The target, an anaerobic benzoate catabolism transcriptional regulator from Actinomycetota (possibly a single domain of it): MSGNADREYVIRGPQSFGMALREFRLRRGLTQAELAKTSGLHRSYLSELERGSTTDAVRYLVLACRALDLEIVLRPREGARKNGA

The starting design, a 66-residue minibinder: SEEASRALLALLEAVYRKYGISKRDAQVFLLLIALAVDDPEEVRRLVEEFRRFVDEEQERRRREAA

Computed backbone of the complex, before any changes:
Amino acid sequence: MSGNADREYVIRGPQSFGMALREFRLRRGLTQAELAKTSGLHRSYLSELERGSTTDAVRYLVLACRALDLEIVLRPREGARKNGA
Amino acid sequence: SEEASRALLALLEAVYRKYGISKRDAQVFLLLIALAVDDPEEVRRLVEEFRRFVDEEQERRRREAA
Repeated sequence: MSGNADREYVIRGPQSFGMALREFRLRRGLTQAELAKTSGLHRSYLSELERGSTTDAVRYLVLACRALDLEIVLRPREGARKNGA
Repeated sequence: SEEASRALLALLEAVYRKYGISKRDAQVFLLLIALAVDDPEEVRRLVEEFRRFVDEEQERRRREAA
């Protein structure tokens, strides 16, 4: 429950991806619209992803990584906060 | 780093092609680029590259279906 700046998310599928996406977007102080604009997404699609909607893209990315003995871990970069100046 | 960002792009391209991911769902991969790369200029460049790859791949799929 308590927030931890070092929290890591192992991406196992659409649900864990959605949870990580929302948390890391909020930590960067971005709205869905801002992130969508930067990445070229439709904002409504981003909203669906954050809620854990199933997409084949996440499932297949996870499968490909497992086949290569890789795992996907998302974590915030240290020092990503803006300086308080 | 640029090296890590290029590796990410290559992985996303390989997965997109291998599994026949739809153009709509390619948005997930655009998002991953935007989240993983810190430099906004690099994000713009990589997103443009990935979109071009997707367009080319979609054209290739149309030719194969014809």

The site was a largely helical, hydrophobic surface. The binder's second helix lay across it, setting Val28, Leu31, Leu32 and Leu35 among target side chains that included Phe17, Leu21 and Leu41. The first helix and the following loop covered a neighbouring patch formed by target Ala57, Tyr60 and Leu61, while binder Arg24, Asp25 and Gln27 gathered around target Tyr45. All structures and binding outcomes described here were predicted by computer, not measured.

The first candidate paired Arg24His with Ala34Tyr and was predicted to be neutral. Binder His24 still lay against target Tyr45 but lacked the arginine's salt bridge to Glu48. Binder Tyr34 reached target Leu35 and Thr38 as well as Ser39, the alanine's partner. Either the effects cancelled or neither mattered much, and the starting design remained the running best.

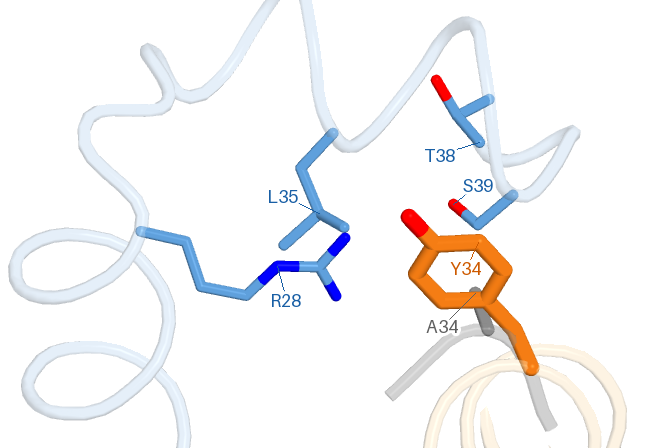
Ala34Tyr beside target Arg28, Leu35, Thr38 and Ser39, with the old side chain gray, the new one orange and target residues blue. In every panel, a dashed line is a polar contact in that particular model; the text follows the consensus of the predictions, so the two can differ.

Ala34Tyr alone also scored about level with the running best and was not kept. Here the ring met only target Ser39, and the backbone hydrogen bond from binder Ala36 to target Arg77 disappeared. The similar outcomes with and without Arg24His suggested that the salt bridge to target Glu48 contributed little.

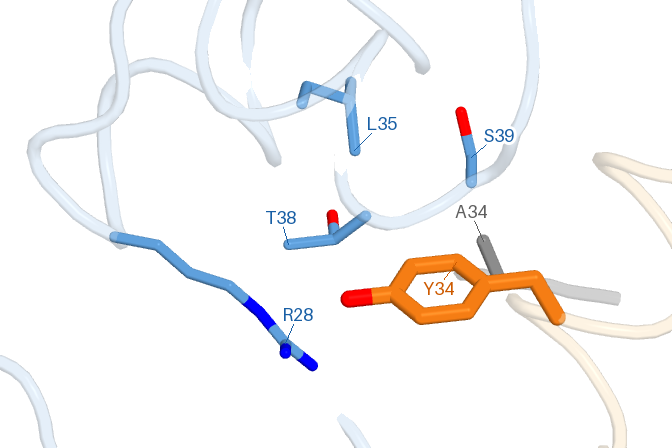
Ala34Tyr with target Arg28, Leu35, Thr38 and Ser39.

Phe29Asp gave a predicted loss. The phenylalanine had rested against target Ala57 and Leu61, and the variant could not be placed reliably on the target. A short, charged side chain was probably a poor substitute on this nonpolar patch, since a carboxylate is costly to strip of water.

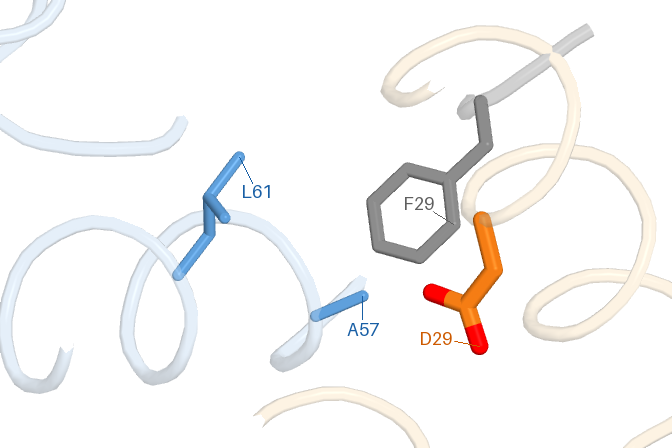
Phe29Asp next to target Ala57 and Leu61.

Asp25Tyr was predicted to be deleterious. The aspartate had formed a hydrogen bond with target Tyr45, and no dependable structure emerged for its replacement. Loss of that bond or crowding by the much larger ring could have been responsible.

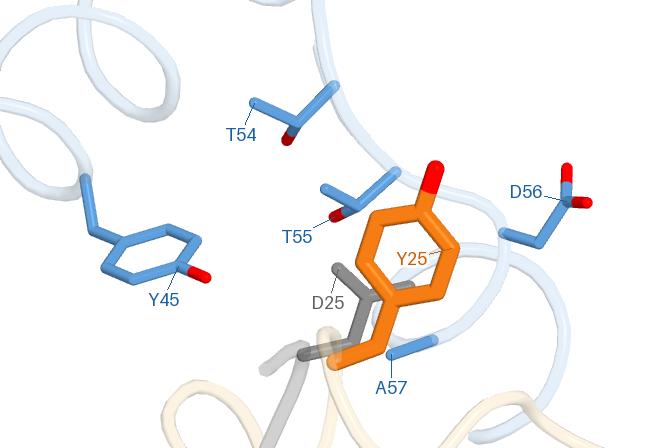
Asp25Tyr among target Tyr45, Thr54, Thr55, Asp56 and Ala57.

Gln27Thr scored below the running best. Glutamine had lain along target Leu41 and Tyr45 and formed a hydrogen bond to the backbone of His42. The variant's binding mode was uncertain, but threonine may have been too short to do the same, and its branching near the backbone is less suited to a helix.

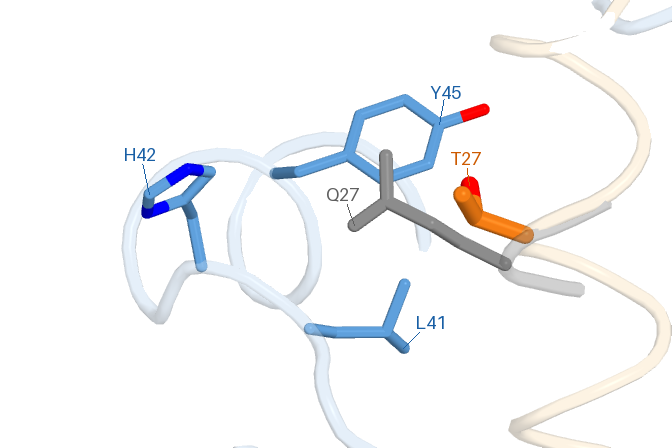
Gln27Thr near target Leu41, His42 and Tyr45.

Ala4Leu brought a predicted gain and became the running best. Neither alanine nor leucine at this position in the binder's first helix made lasting contact with the target, so the contacts did not explain the result. An indirect effect on the binder's own fold was one possibility.

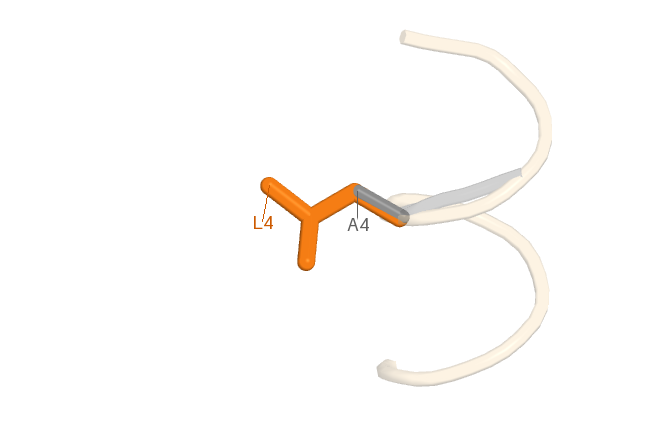
Ala4Leu, with the old binder laid onto the new pose and no target residue near enough to draw.

Val15His with Val28Met produced a large predicted loss. Binder Val15 had touched target Tyr60 and Leu61, while Val28 had been surrounded by target Phe17, Tyr45, Leu49, Ala57 and Val58. No trustworthy complex was obtained. A polar ring on the hydrophobic patch and a longer chain in an enclosed space were both plausible causes, and the pair could not distinguish them.

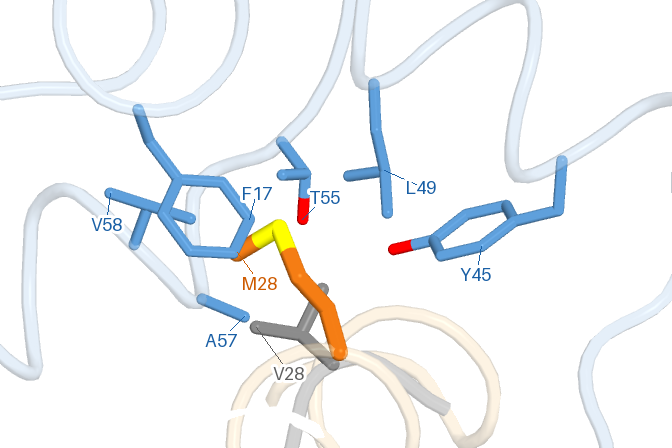
Val28Met, laid onto the earlier design's pose, amid target Phe17, Tyr45, Leu49, Thr55, Ala57 and Val58.

Leu31Ile was predicted to be deleterious. In the running best, binder Leu31 nestled against target Leu21 and Leu41; with isoleucine, the binder's placement became doubtful. Because the two residues match in size and are similarly hydrophobic, the result pointed to shape, with isoleucine branching one carbon closer to the backbone.

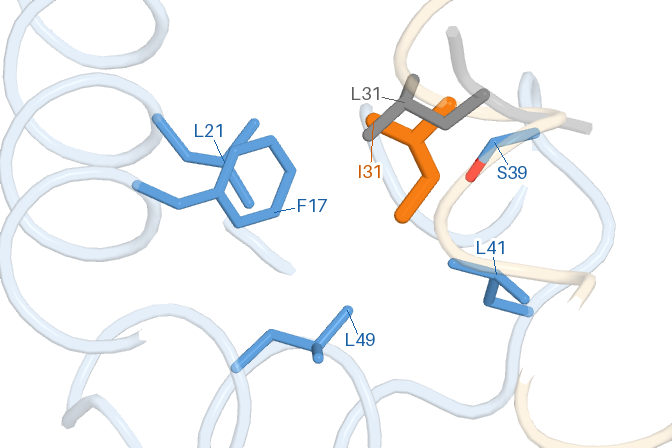
Leu31Ile facing target Phe17, Leu21, Ser39, Leu41 and Leu49.

The candidate carrying Leu12Glu and Leu31Asn scored far below the running best. Binder Leu12 had covered target Leu61, and Leu31 had met target Leu21 and Leu41. New contacts could not be assigned with confidence. Putting a charge on one hydrophobic patch and an amide on the other probably disrupted the packing, though each edit's share was unknown.

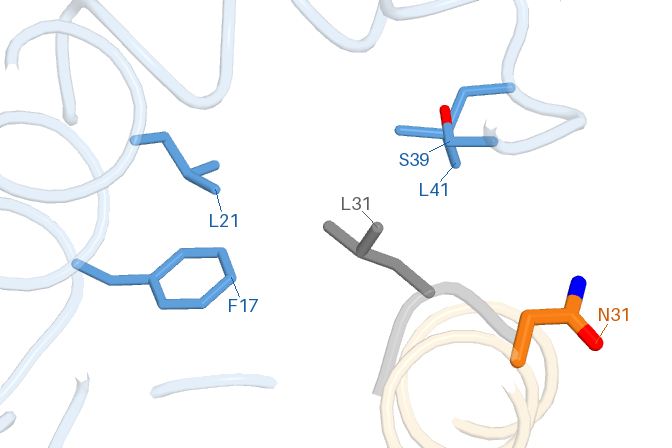
Leu31Asn, laid onto the earlier design's pose, with target Phe17, Leu21, Ser39 and Leu41.

Ile21Val and Arg24Ile together led to a predicted loss. Ile21, in the binder's loop, had leaned on target Ala57 and Tyr60, and binder Arg24 had engaged target Tyr45 and Glu48. The variant had no well-defined position on the target. Since histidine had been tolerated at position 24, the salt bridge alone was an unlikely explanation; a shorter reach at 21 or a branched residue at 24 may have mattered more.

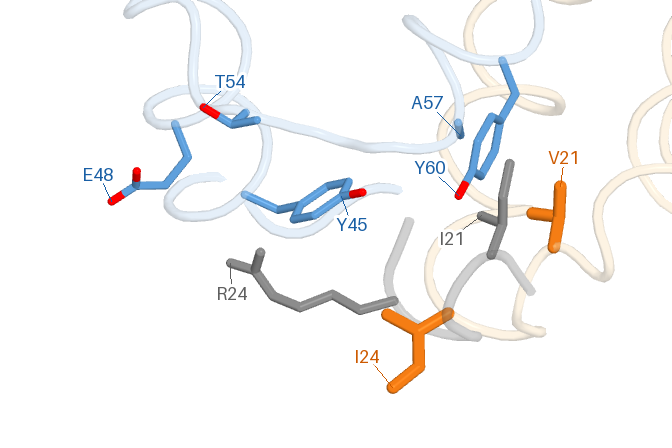
Ile21Val and Arg24Ile with target Tyr45, Glu48, Thr54, Ala57 and Tyr60.

Leu11Thr combined with Arg51Leu was predicted to be strongly deleterious. Binder Leu11 had sat against target Leu61, whereas Arg51, in the binder's third helix, had only grazed target Gly40. Reduced hydrophobic cover of Leu61 was a reasonable suspicion, but the edits were not separated and the modelled complex was unreliable.

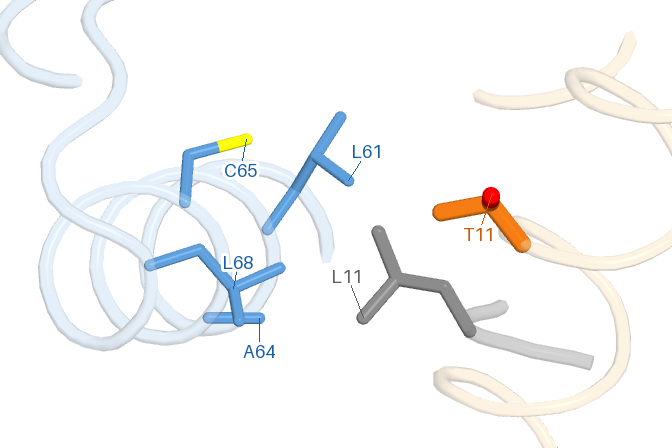
Leu11Thr beside target Leu61, Ala64, Cys65 and Leu68.

Ile21Leu with Phe29Tyr scored above the running best, and both edits were carried forward alongside Ala4Leu. Binder Tyr29 preserved the ring's contacts with target Ala57 and Leu61 and added a hydrogen bond to the Ala57 backbone. Binder Leu21 stayed on target Tyr60 but exchanged Ala57 for Asp56.

The surrounding interface shifted too. Binder Asp25 moved its hydrogen bond from target Tyr45 to the Ala57 backbone, and binder Leu32 reached target Leu74. Binder Gln27 lost its bond to target His42, and Val28 its contact with target Val58. Adding a hydroxyl while retaining the ring offered a plausible explanation, although neither edit was tested alone.

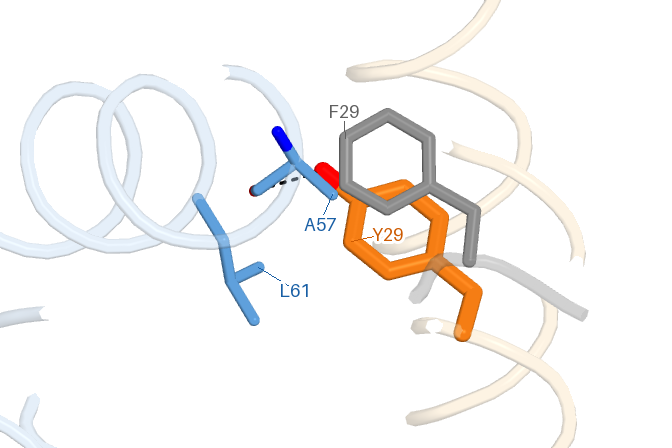
Phe29Tyr next to target Ala57 and Leu61.

Gln27Glu plus Leu31Val gave a predicted loss. Binder Glu27 still touched target Leu41 but lacked the hydrogen bond that glutamine by then made to the Gly40 backbone; a carboxylate, unlike an amide, cannot donate one. Binder Val31 retained target Ser39 and Leu41 but fell short of target Leu21 and Leu35. Either change could have contributed, in keeping with the earlier losses at both positions.

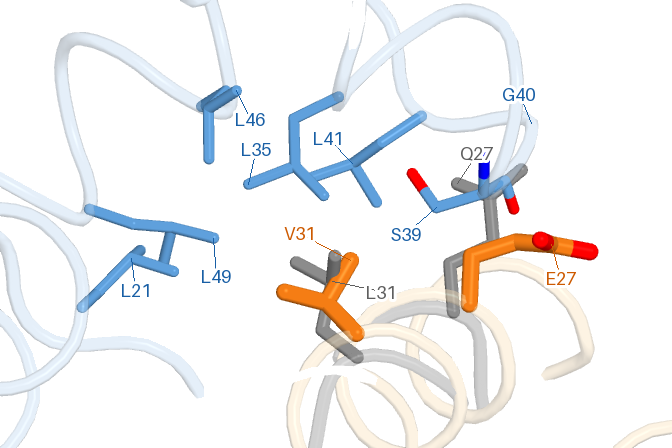
Leu31Val and Gln27Glu among target Leu21, Leu35, Ser39, Gly40, Leu41, Leu46 and Leu49.

Ala34Tyr, applied to the current running best, was predicted to be beneficial and was retained. Alanine had merely brushed target Arg28, whereas tyrosine settled against Thr38. Binder Leu30 also gained contact with target Ser39, while binder Val28 drew away from target Leu49. The same edit had been neutral in the starting design, so its value apparently depended on the intervening changes.

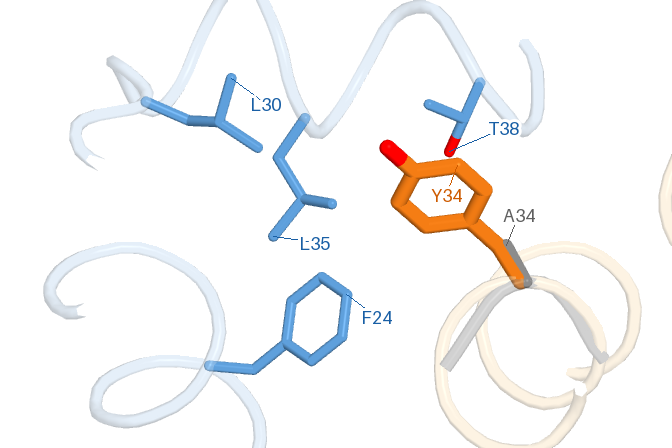
Ala34Tyr near target Phe24, Leu30, Leu35 and Thr38.

Leu35Val with Val43Leu yielded a predicted gain and became the running best. Binder Val35 kept the contacts with target Leu21 and Phe24, gave up Leu74, and formed a backbone hydrogen bond to target Arg28. The backbone of binder Tyr34 also bonded to that arginine, and binder Gln27 met target Ser39, hydrogen-bonding to its backbone. The smaller valine may have let the helix end seat more closely. Binder position 43 had no persistent target contact before or after, but an indirect contribution could not be excluded.

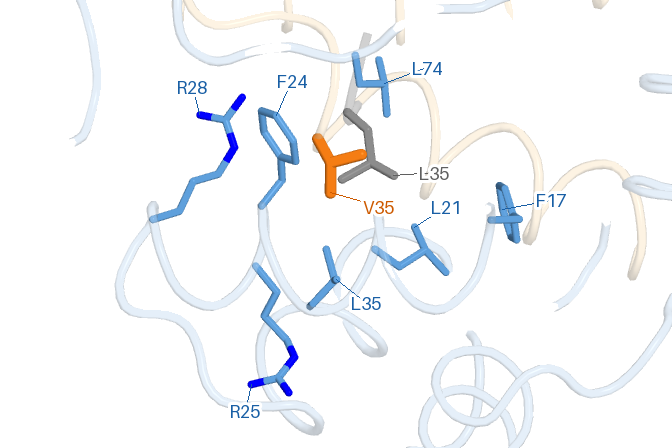
Leu35Val with target Phe17, Leu21, Phe24, Arg25, Arg28, Leu35 and Leu74.

Val15Ile and Tyr19Ile together scored below the running best. Binder Ile15 added target Ala64 to its contacts with Tyr60 and Leu61, and Ile19 still met target Tyr60. Elsewhere, however, binder Leu12 left target Leu61, binder Leu21 left target Tyr60, and Gln27 lost its bond to target Ser39. The extra local contact seemed to come at the expense of the wider fit.

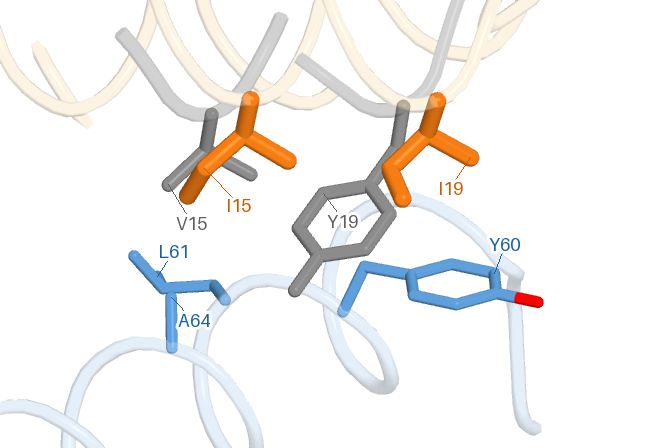
Val15Ile and Tyr19Ile beside target Tyr60, Leu61 and Ala64.

Tyr19Phe with Val35Leu was predicted to be deleterious. Binder Phe19 maintained the contact with target Tyr60. The restored leucine touched target Ala20 and Leu74 in addition to Leu21 and Phe24, but the backbone bonds from binder positions 34 and 35 to target Arg28 vanished, as did the bond from Gln27 to target Ser39. This supported the idea that those bonds outweighed extra hydrophobic contact, though removal of the hydroxyl at position 19 might also have counted.

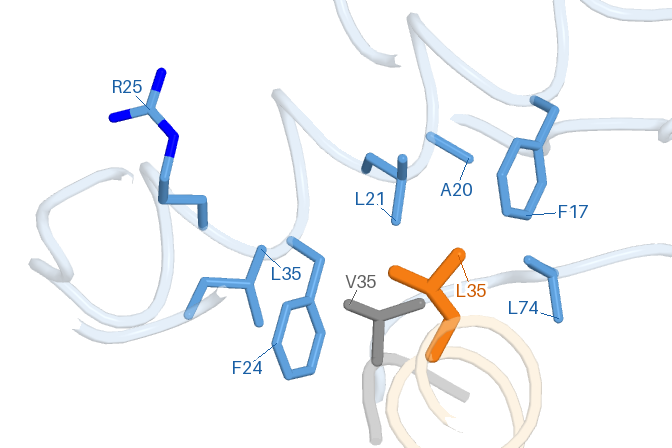
Val35Leu among target Phe17, Ala20, Leu21, Phe24, Arg25, Leu35 and Leu74.

The best design overall carried Ala4Leu, Ile21Leu, Phe29Tyr, Ala34Tyr, Leu35Val and Val43Leu. It showed a large predicted gain over the start, and its interface was modelled with confidence.

Its sequence: SEELSRALLALLEAVYRKYGLSKRDAQVYLLLIYVAVDDPEELRRLVEEFRRFVDEEQERRRREAA

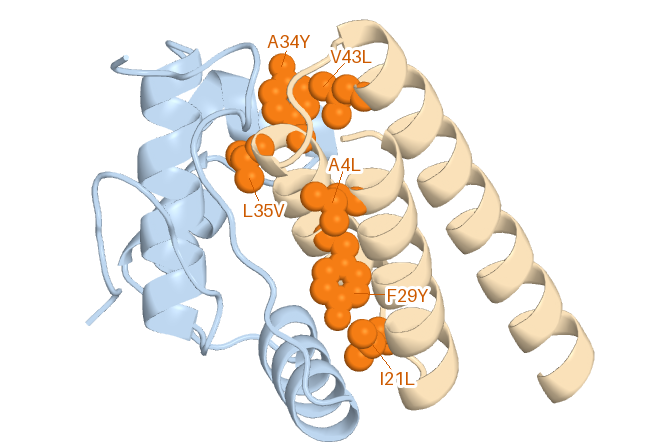
The whole final complex, with the target pale blue, the binder pale orange and side chains that differ from the start as orange spheres.

The predictions favored closely fitted hydrophobic cover of two adjoining patches. Around target Tyr60 and Leu61, this came from binder Leu11, Leu12, Val15, Tyr19 and Leu21, together with an aromatic ring at 29. Around target Phe17, Leu21, Phe24 and Leu41, it came from binder Val28, Leu31, Leu32 and Val35, with Tyr34 extending onto target Leu30, Leu35 and Thr38. Leucine was the preferred residue at binder position 31, where even isoleucine brought a predicted loss.

The favored polar contacts mostly involved backbone atoms. Binder Asp25 and Tyr29 bonded to the main chain of target Ala57, Gln27 to that of Ser39, and Arg51 to that of Thr38. Target Arg28 in turn held the binder's backbone at 34, 35 and 37 and formed a salt bridge with binder Asp38. The predictions argued against aspartate at binder position 29, tyrosine at 25 and threonine at 27. On the less certain evidence of paired edits, they also disfavored polar or charged residues at 11, 12, 15 and 31, and larger side chains at 15, 28 or 35, where a compact valine appeared to suit the surface best.